# Interface mutations in a minibinder against a DUF1871 protein

## The starting design

The starting design is a 94-residue minibinder that lays its second and third helices against a DUF1871 domain-containing protein from Bacillota.

Target sequence: MDELTEIINAWDPTNLMLHAPDDEYNLEIKMIEELLKTTSSEEELAKGIPNIFLETCGDECITIARKILKEYREHINP

Starting binder sequence: SSKEVIEEAKELMEKSAKRLINEAKELGLDKYVKDLENFLKKVFGRYLIPVKWLLKQAGSSPSDSDYEEIRDFAKDRVKRTENVVRGFFKDLLQ

Structures and binding outcomes alike are predictions from a modeled interface, not measurements.

Binder helix 2 runs from the target loop carrying Thr14 and Leu16, past target Phe53, Leu54 and Glu55, to the target helix carrying Glu24, Leu27, Glu28 and Met31. Binder helix 3 runs back from target Leu27, past the acidic Asp23 and Glu24, to target His19. Each trial mutates the parent, meaning the best binder so far, and is compared with it.

## Around the acidic patch

Trial 1 makes F73Y+R77H. Binder Phe73 rests on target Leu27, while Arg77 forms a salt bridge with target Glu24 and hydrogen bonds to its backbone and to target Asn26. After these mutations, the binder is predicted to show about the parent's affinity, and neither is kept. Tyr73 retains the leucine contact, but His77 only grazes target Glu24, suggesting that the arginine's polar bonds are dispensable here.

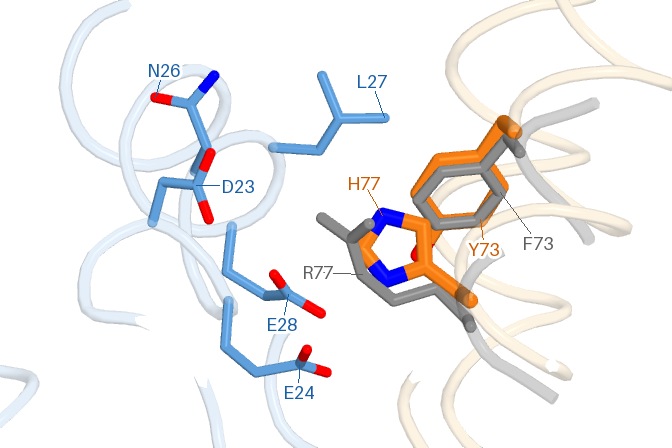
F73Y+R77H near target Glu24, Asn26 and Leu27, with old side chains in gray, new ones in orange and target residues in blue. Throughout, dashed lines are the polar contacts of just the one model drawn; the text goes by what most predictions agree on, which may be fewer bonds.

Trial 2, R46F+R77Y, replaces the same arginine along with binder Arg46, which lies against target Thr14 and Phe53, hydrogen bonds to them and pairs with target Glu55. The predicted binding outlook is strongly negative, and the parent stays. The variant cannot be placed reliably on the target. Exchanging charged side chains for rigid rings beside an acidic surface may be responsible, but neither mutation is isolated.

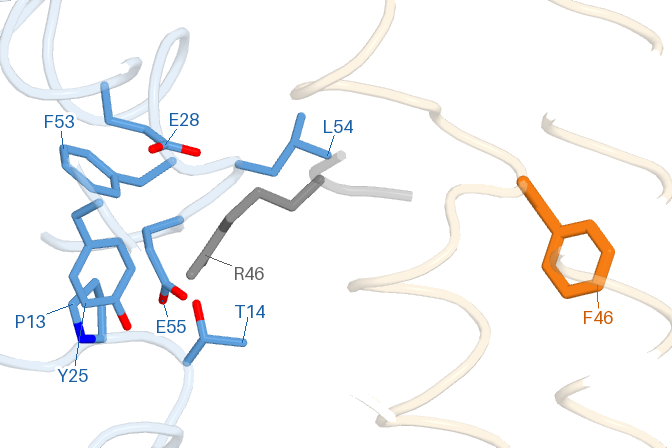
R46F, with the variant laid onto the parent's pose, near target Thr14, Phe53 and Glu55.

Trial 3 makes V43Q+G87N. Binder Val43 touches target Thr14 and Leu16, and Gly87 scarcely reaches target His19. With these mutations, the modeled binder appears to bind about as tightly, so the parent stays. Gln43 keeps only the leucine contact, and Asn87 settles against the histidine. Binder Arg46 trades its hydrogen bonds and its pairing with target Glu55 for salt bridges to target Glu24 and Glu28, so gains and losses may cancel.

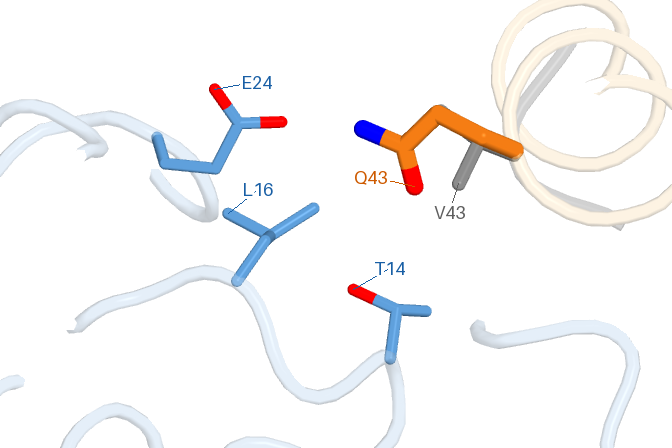
V43Q beside target Thr14, Leu16 and Glu24.

Trial 4 makes Y47R+F88R. Binder Tyr47 touches and hydrogen bonds to target Glu24, and Phe88 lies on target His19. The pair boosts predicted affinity and is carried forward. Arg47 forms salt bridges with target Glu24 and Glu28, and Arg88 hydrogen bonds to the backbone of target Asn15, although binder Lys42 loses its bonds to target Pro13 and Glu55. A positive charge between glutamates one helical turn apart is a plausible source of the gain, but either mutation could contribute.

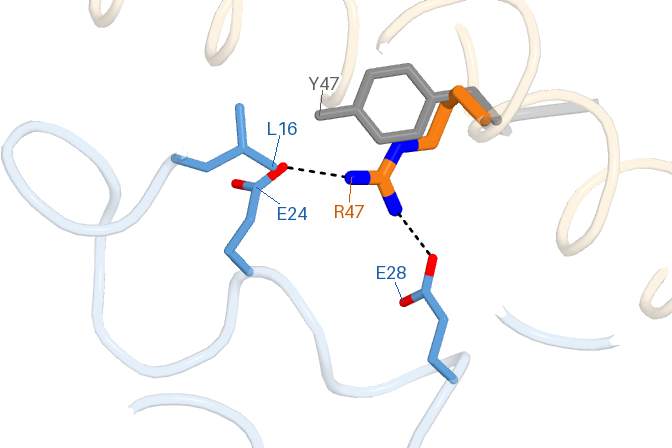
Y47R beside target Leu16, Glu24 and Glu28.

Trial 5 makes R46Y+L54W. Binder Arg46 now hydrogen bonds to target Thr14 and the backbone of target Pro13, Phe53 and Leu54, and still pairs with Glu55. The binder's own Leu54 touches target Leu27. With both mutations in place, predicted binding is weaker than for the parent, which stays. Tyr46 lies against target Thr14, Glu28, Phe53 and Leu54 without the polar bonds, and Trp54 remains on target Leu27. One or both rings may fit poorly.

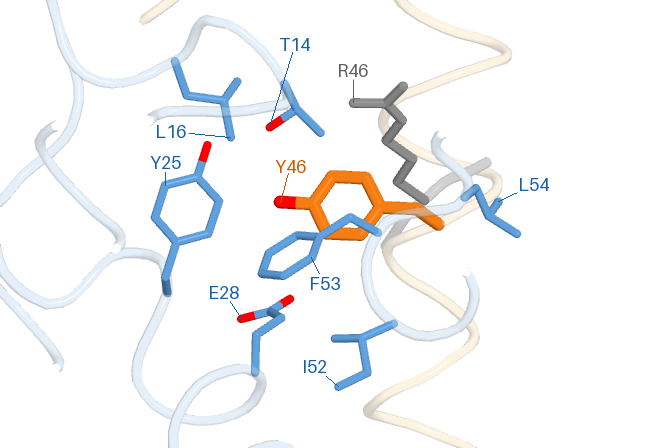
R46Y among target Thr14, Glu28, Phe53 and Leu54.

## The His19 loop and the Leu27 surface

Trial 6 makes R80H+G87T. Binder Arg80 forms salt bridges with target Asp23 and Glu24, while Gly87 lies at the fringe of target His19. After these mutations, the binder is expected to show a large loss in affinity, and both are dropped. No dependable bound arrangement emerges. A shorter, mostly neutral histidine probably cannot replace the arginine's charge pairing, though threonine, a modest helix former, may also contribute.

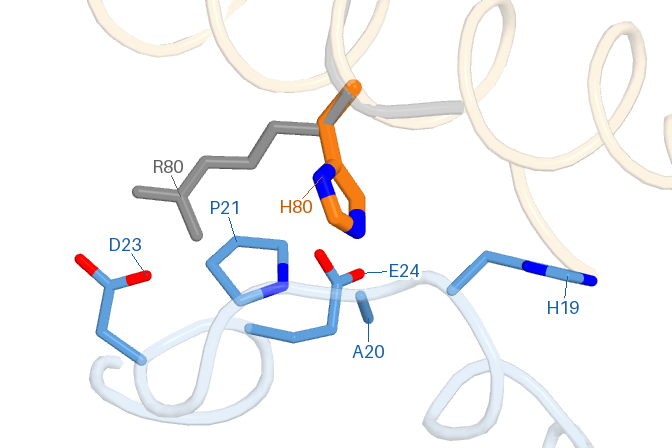
R80H near target Pro21, Asp23 and Glu24.

Trial 7 makes P50N+L54I+G87E. Binder Pro50 and Leu54 both touch target Leu27, and Gly87 again only grazes target His19. The predicted binding outlook is positive, and this variant becomes the parent. Asn50 and Ile54 keep the leucine contact, Asn50 adds a hydrogen bond to target Glu28, and Glu87 rests against the histidine. These contacts may help, as may removing proline and glycine from helices, but the contributions cannot be separated.

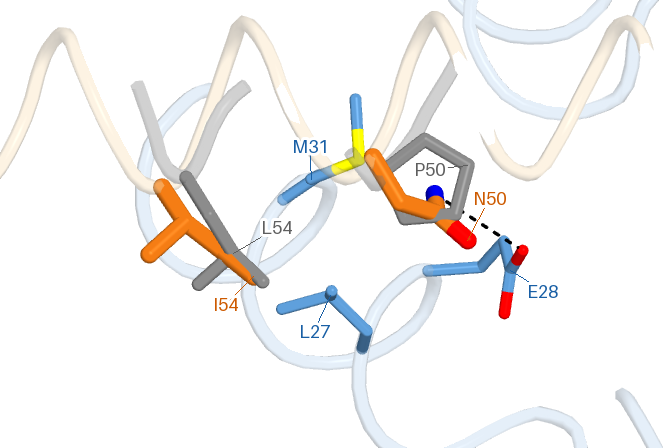
P50N+L54I beside target Leu27, Glu28 and Met31.

## Around target Thr14 and Leu54

Trial 8 makes R46I alone. In this parent, binder Arg46 hydrogen bonds to target Thr14, touches target Tyr25, Glu28 and Phe53, and forms a salt bridge with that glutamate. With R46I, the modeled binder appears to bind more tightly, and the mutation is carried forward. Ile46 nestles against target Thr14, Glu28, Phe53 and Leu54, suggesting that a compact hydrophobic group suits this partly nonpolar site. Tyr46 reaches the same residues in trial 5, so shape may matter more than which residues are touched.

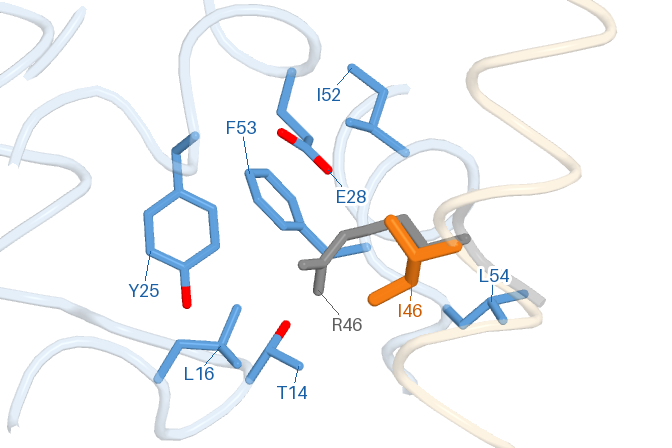
R46I among target Thr14, Tyr25, Glu28, Phe53 and Leu54.

Trial 9 makes K42E+I49V. Binder Lys42 pairs with target Glu55 in this parent, and Ile49 touches target Leu54. The mutations leave predicted affinity about unchanged and are not kept. Glu42 gives up the salt bridge and meets target Thr56, while Val49 holds the leucine contact. A slightly smaller hydrophobic residue seems sufficient at 49, and the salt bridge does not appear essential.

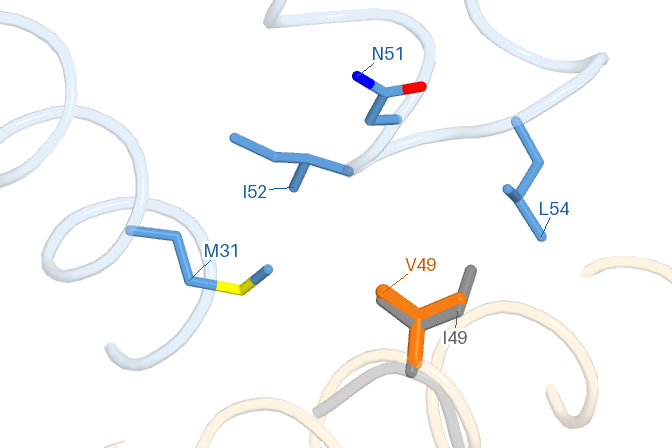
I49V near target Met31, Ile52 and Leu54.

Trial 10 makes F39L+R77D. Binder Phe39 covers target Leu16, and Arg77 now hydrogen bonds only to target Asn26. With both in place, computed binding is far weaker than for the parent, which stays. Leu39 only skims target Thr14 and Leu16, and Asp77 has no lasting target contact. Reduced packing and a new negative charge near target Asp23 and Glu24 are both plausible causes.

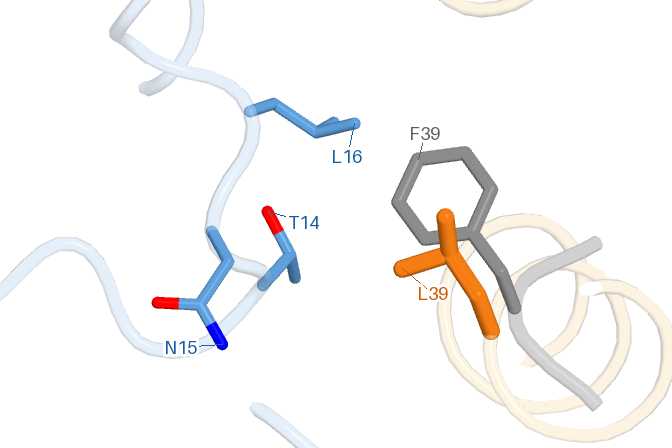
F39L beside target Thr14, Asn15 and Leu16.

Trial 11 makes I49K+N83L+E87V. Binder Ile49 touches target Leu54, Asn83 has no consistent partner, and Glu87 lies on target His19. After these mutations, the binder is predicted to show a large loss in affinity, and none is kept. Lys49 retains the leucine contact and hydrogen bonds to the backbone of target Asn51, Leu83 stays unengaged, and Val87 still meets the histidine. Hydrogen bonds from binder Asn50 to target Glu28 and from binder Asp91 to target His19 disappear. Their loss, or a charge at a hydrophobic contact, may explain the decline.

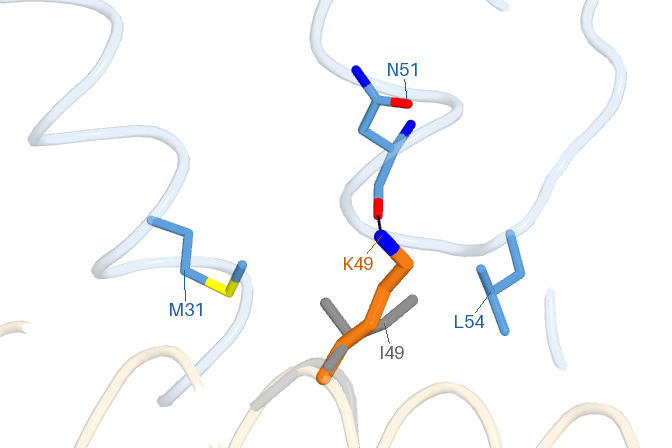
I49K near target Met31, Asn51 and Leu54.

## Along binder helices 2 and 3

Trial 12 makes R47K+I54V. Binder Arg47 bridges target Glu24 and Glu28, and Ile54 touches target Leu27. The predicted binding outlook is neutral, so the parent stays. Lys47 preserves the salt bridges and adds a hydrogen bond to the backbone of target Glu24, while Val54 still reaches the leucine. Positive charge at 47 seems to matter more than which basic residue supplies it.

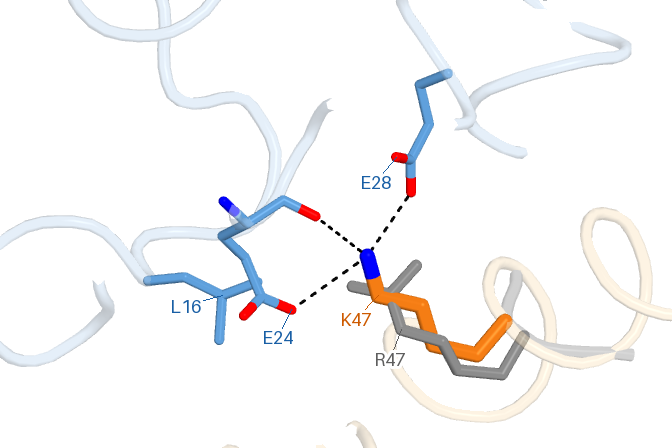
R47K beside target Leu16, Glu24 and Glu28.

Trial 13 makes F39L+E87D+R88E. Binder Phe39 and Glu87 rest on target Leu16 and His19, respectively, and Arg88 hydrogen bonds to the backbone of target Asn15. With these mutations, the modeled binder appears to bind less tightly, and it is set aside. Leu39 and Asp87 keep their partners, but Glu88 loses the backbone bond and only brushes target Leu18 and His19. A carboxylate cannot donate a hydrogen bond as arginine does, which may account for part of the loss.

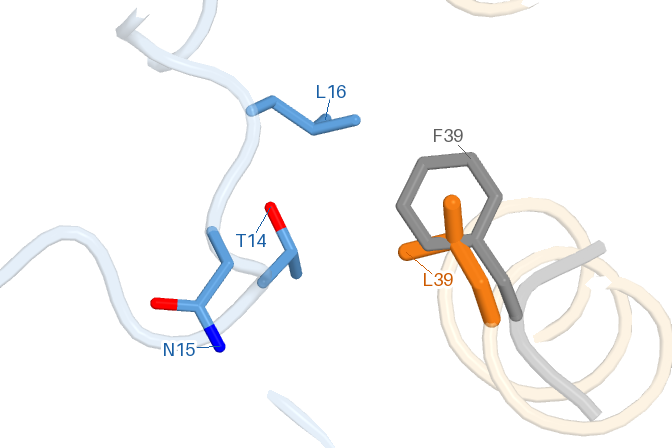
F39L near target Thr14, Asn15 and Leu16.

Trial 14 makes I49P, replacing a binder side chain that leans on target Leu54. The mutation severely compromises predicted affinity and is dropped. Pro49 hardly reaches that leucine. Proline also lacks the backbone amide hydrogen used in helical bonding, so it may disturb helix 2 as well as remove packing.

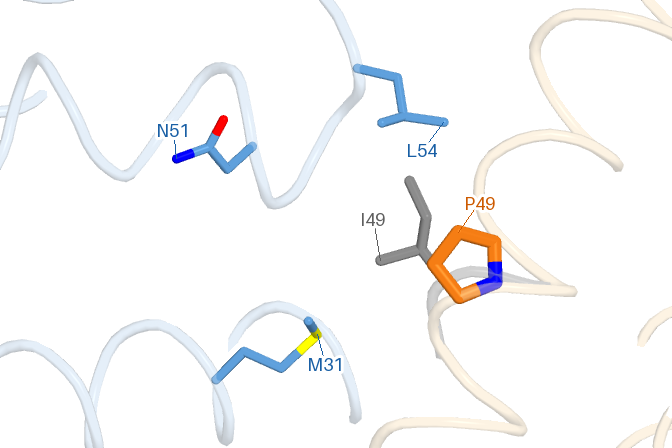
I49P near target Met31, Asn51 and Leu54.

Trial 15 makes G45L+F73Y. Binder Gly45 has marginal contact with target Leu54, and Phe73 sits on target Leu27. With both in place, predicted binding is weaker than for the parent, which stays. Leu45 gains no firmer contact, Tyr73 keeps its partner, and binder Val43 and Ile46 lose touch with target Thr14 and Glu28, respectively. Because F73Y is tolerated in trial 1, added bulk at 45 is the likelier cause, although it is not tested alone.

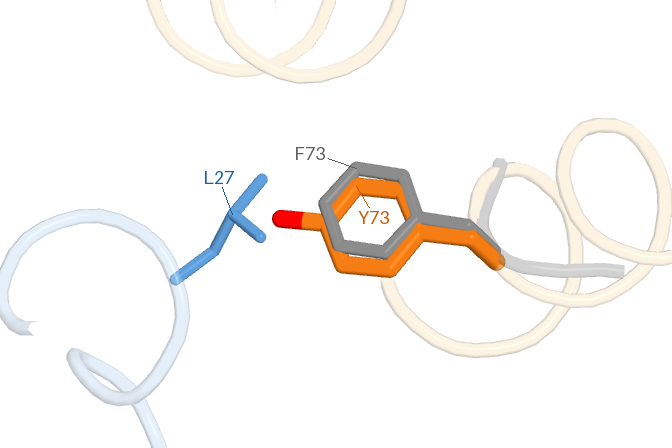
F73Y beside target Leu27.

Trial 16 makes F39H+F73K+R88I. Binder Phe39 and Phe73 cover target Leu16 and Leu27, respectively, and Arg88 bonds to the backbone of target Asn15. After these mutations, the binder is expected to show a large loss in affinity, and all are dropped. His39 exchanges its packing for a hydrogen bond to the backbone of target Thr14, Lys73 finds no stable partner, and Ile88 only grazes target His19. Binder Trp53 also loses its packing against target Leu27 and Glu34. Uncovering the target's leucines probably contributes.

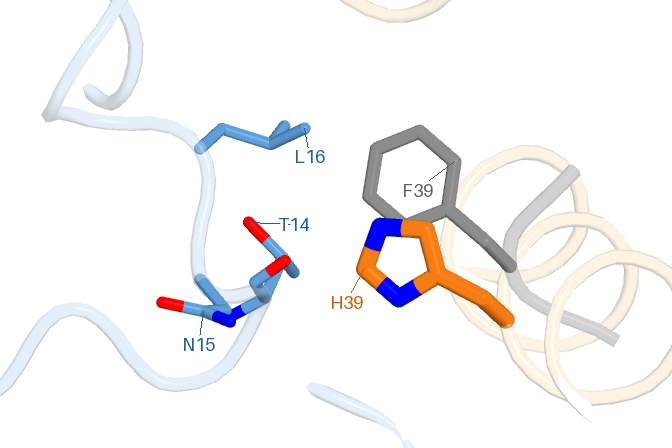
F39H beside target Thr14, Asn15 and Leu16.

Trial 17 makes K42M, replacing the binder lysine that pairs with target Glu55. The predicted binding outlook is negative, and the parent stays. Met42 lies against target Thr14 and Thr56, while binder Asn50 loses its hydrogen bond to target Glu28. The missing salt bridge is not a sufficient explanation, since trial 9 also removes it without a net cost. The site may prefer a polar residue, or the lost hydrogen bond may matter.

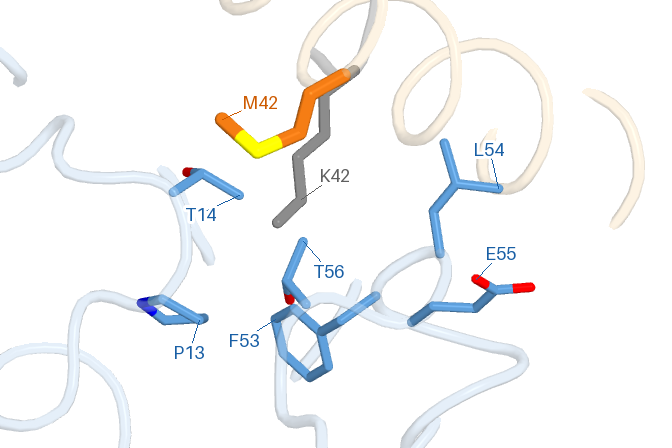
K42M near target Thr14, Glu55 and Thr56.

Trial 18 makes V84Q, where binder Val84 sits against target His19 and Ala20. With V84Q, the modeled binder appears to bind less tightly, and the mutation is not kept. Gln84 retains the histidine contact and hydrogen bonds to target Glu24, but it leaves the alanine, and binder Ile46 loses contact with target Glu28. The new polar bond apparently does not repay the close fit of a small hydrophobic side chain.

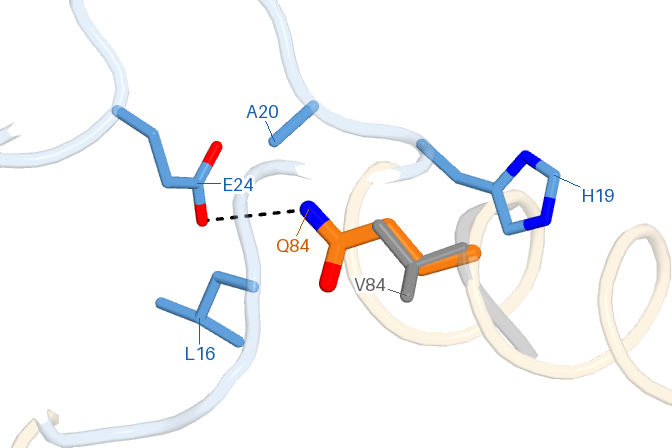
V84Q near target His19, Ala20 and Glu24.

Trial 19 makes V43E+W53A+R80Q. Binder Val43 touches target Thr14, Trp53 spans target Leu27, Lys30, Met31 and Glu34, and Arg80 pairs with target Asp23 and Glu24. With these mutations in place, predicted binding is far weaker than for the parent, which stays. The variant's position on the target is too uncertain to assign contacts. Removing a broad aromatic surface, removing a positive charge and adding a negative one could each contribute.

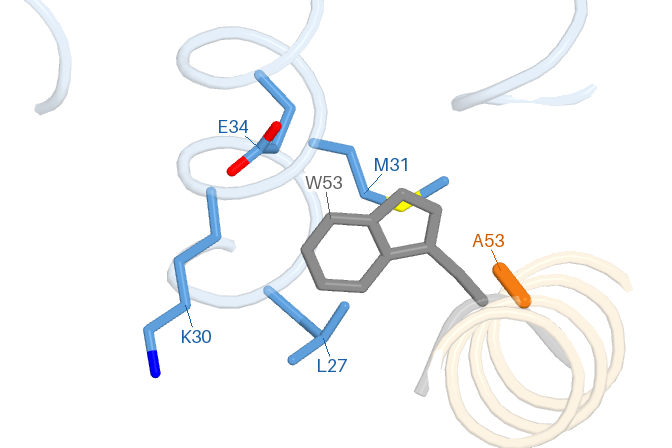
W53A, with the variant laid onto the parent's pose, near target Leu27, Lys30, Met31 and Glu34.

## The resulting interface

The best design is the product of trial 8. It carries R46I+Y47R+P50N+L54I+G87E+F88R, has a confidently modeled interface, and is predicted to bind far better than the starting design.

Final binder sequence: SSKEVIEEAKELMEKSAKRLINEAKELGLDKYVKDLENFLKKVFGIRLINVKWILKQAGSSPSDSDYEEIRDFAKDRVKRTENVVRERFKDLLQ

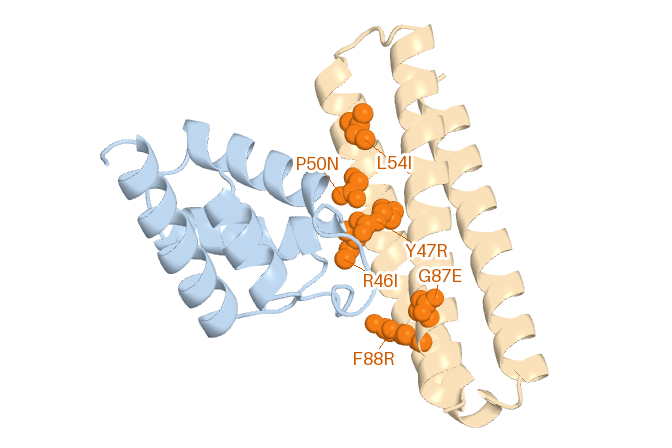
The whole final complex, with the target in pale blue, the binder in pale orange and side chains that differ from the start as orange spheres.

The predictions favor positive charge facing the target's acidic patch: arginine or lysine at binder position 47 for target Glu24 and Glu28, and arginine at 80 for target Asp23 and Glu24. Beside this, they favor compact hydrophobic residues, namely isoleucine at 46 between target Thr14 and Phe53, isoleucine or valine at 49 against target Leu54, and valine at 84 against target His19 and Ala20.

The favored design also covers target Leu16 with binder Phe39, and target Leu27 with binder Trp53, an aliphatic residue at 54 and an aromatic ring at 73. Binder Asn50 and Arg88 supply hydrogen bonds, and Glu87 rests on target His19. Only positions 42, 46, 49 and 84 are tested by single mutations, so the other preferences are less certain.

Single mutations argue against methionine at 42, proline at 49 and glutamine at 84. More tentatively, the predictions favor avoiding bulk at 45, aromatic rings at 46, lysine at 49 or 73, acidic residues at 77 or 88, and the removal of binder Phe39, Trp53 or Arg80.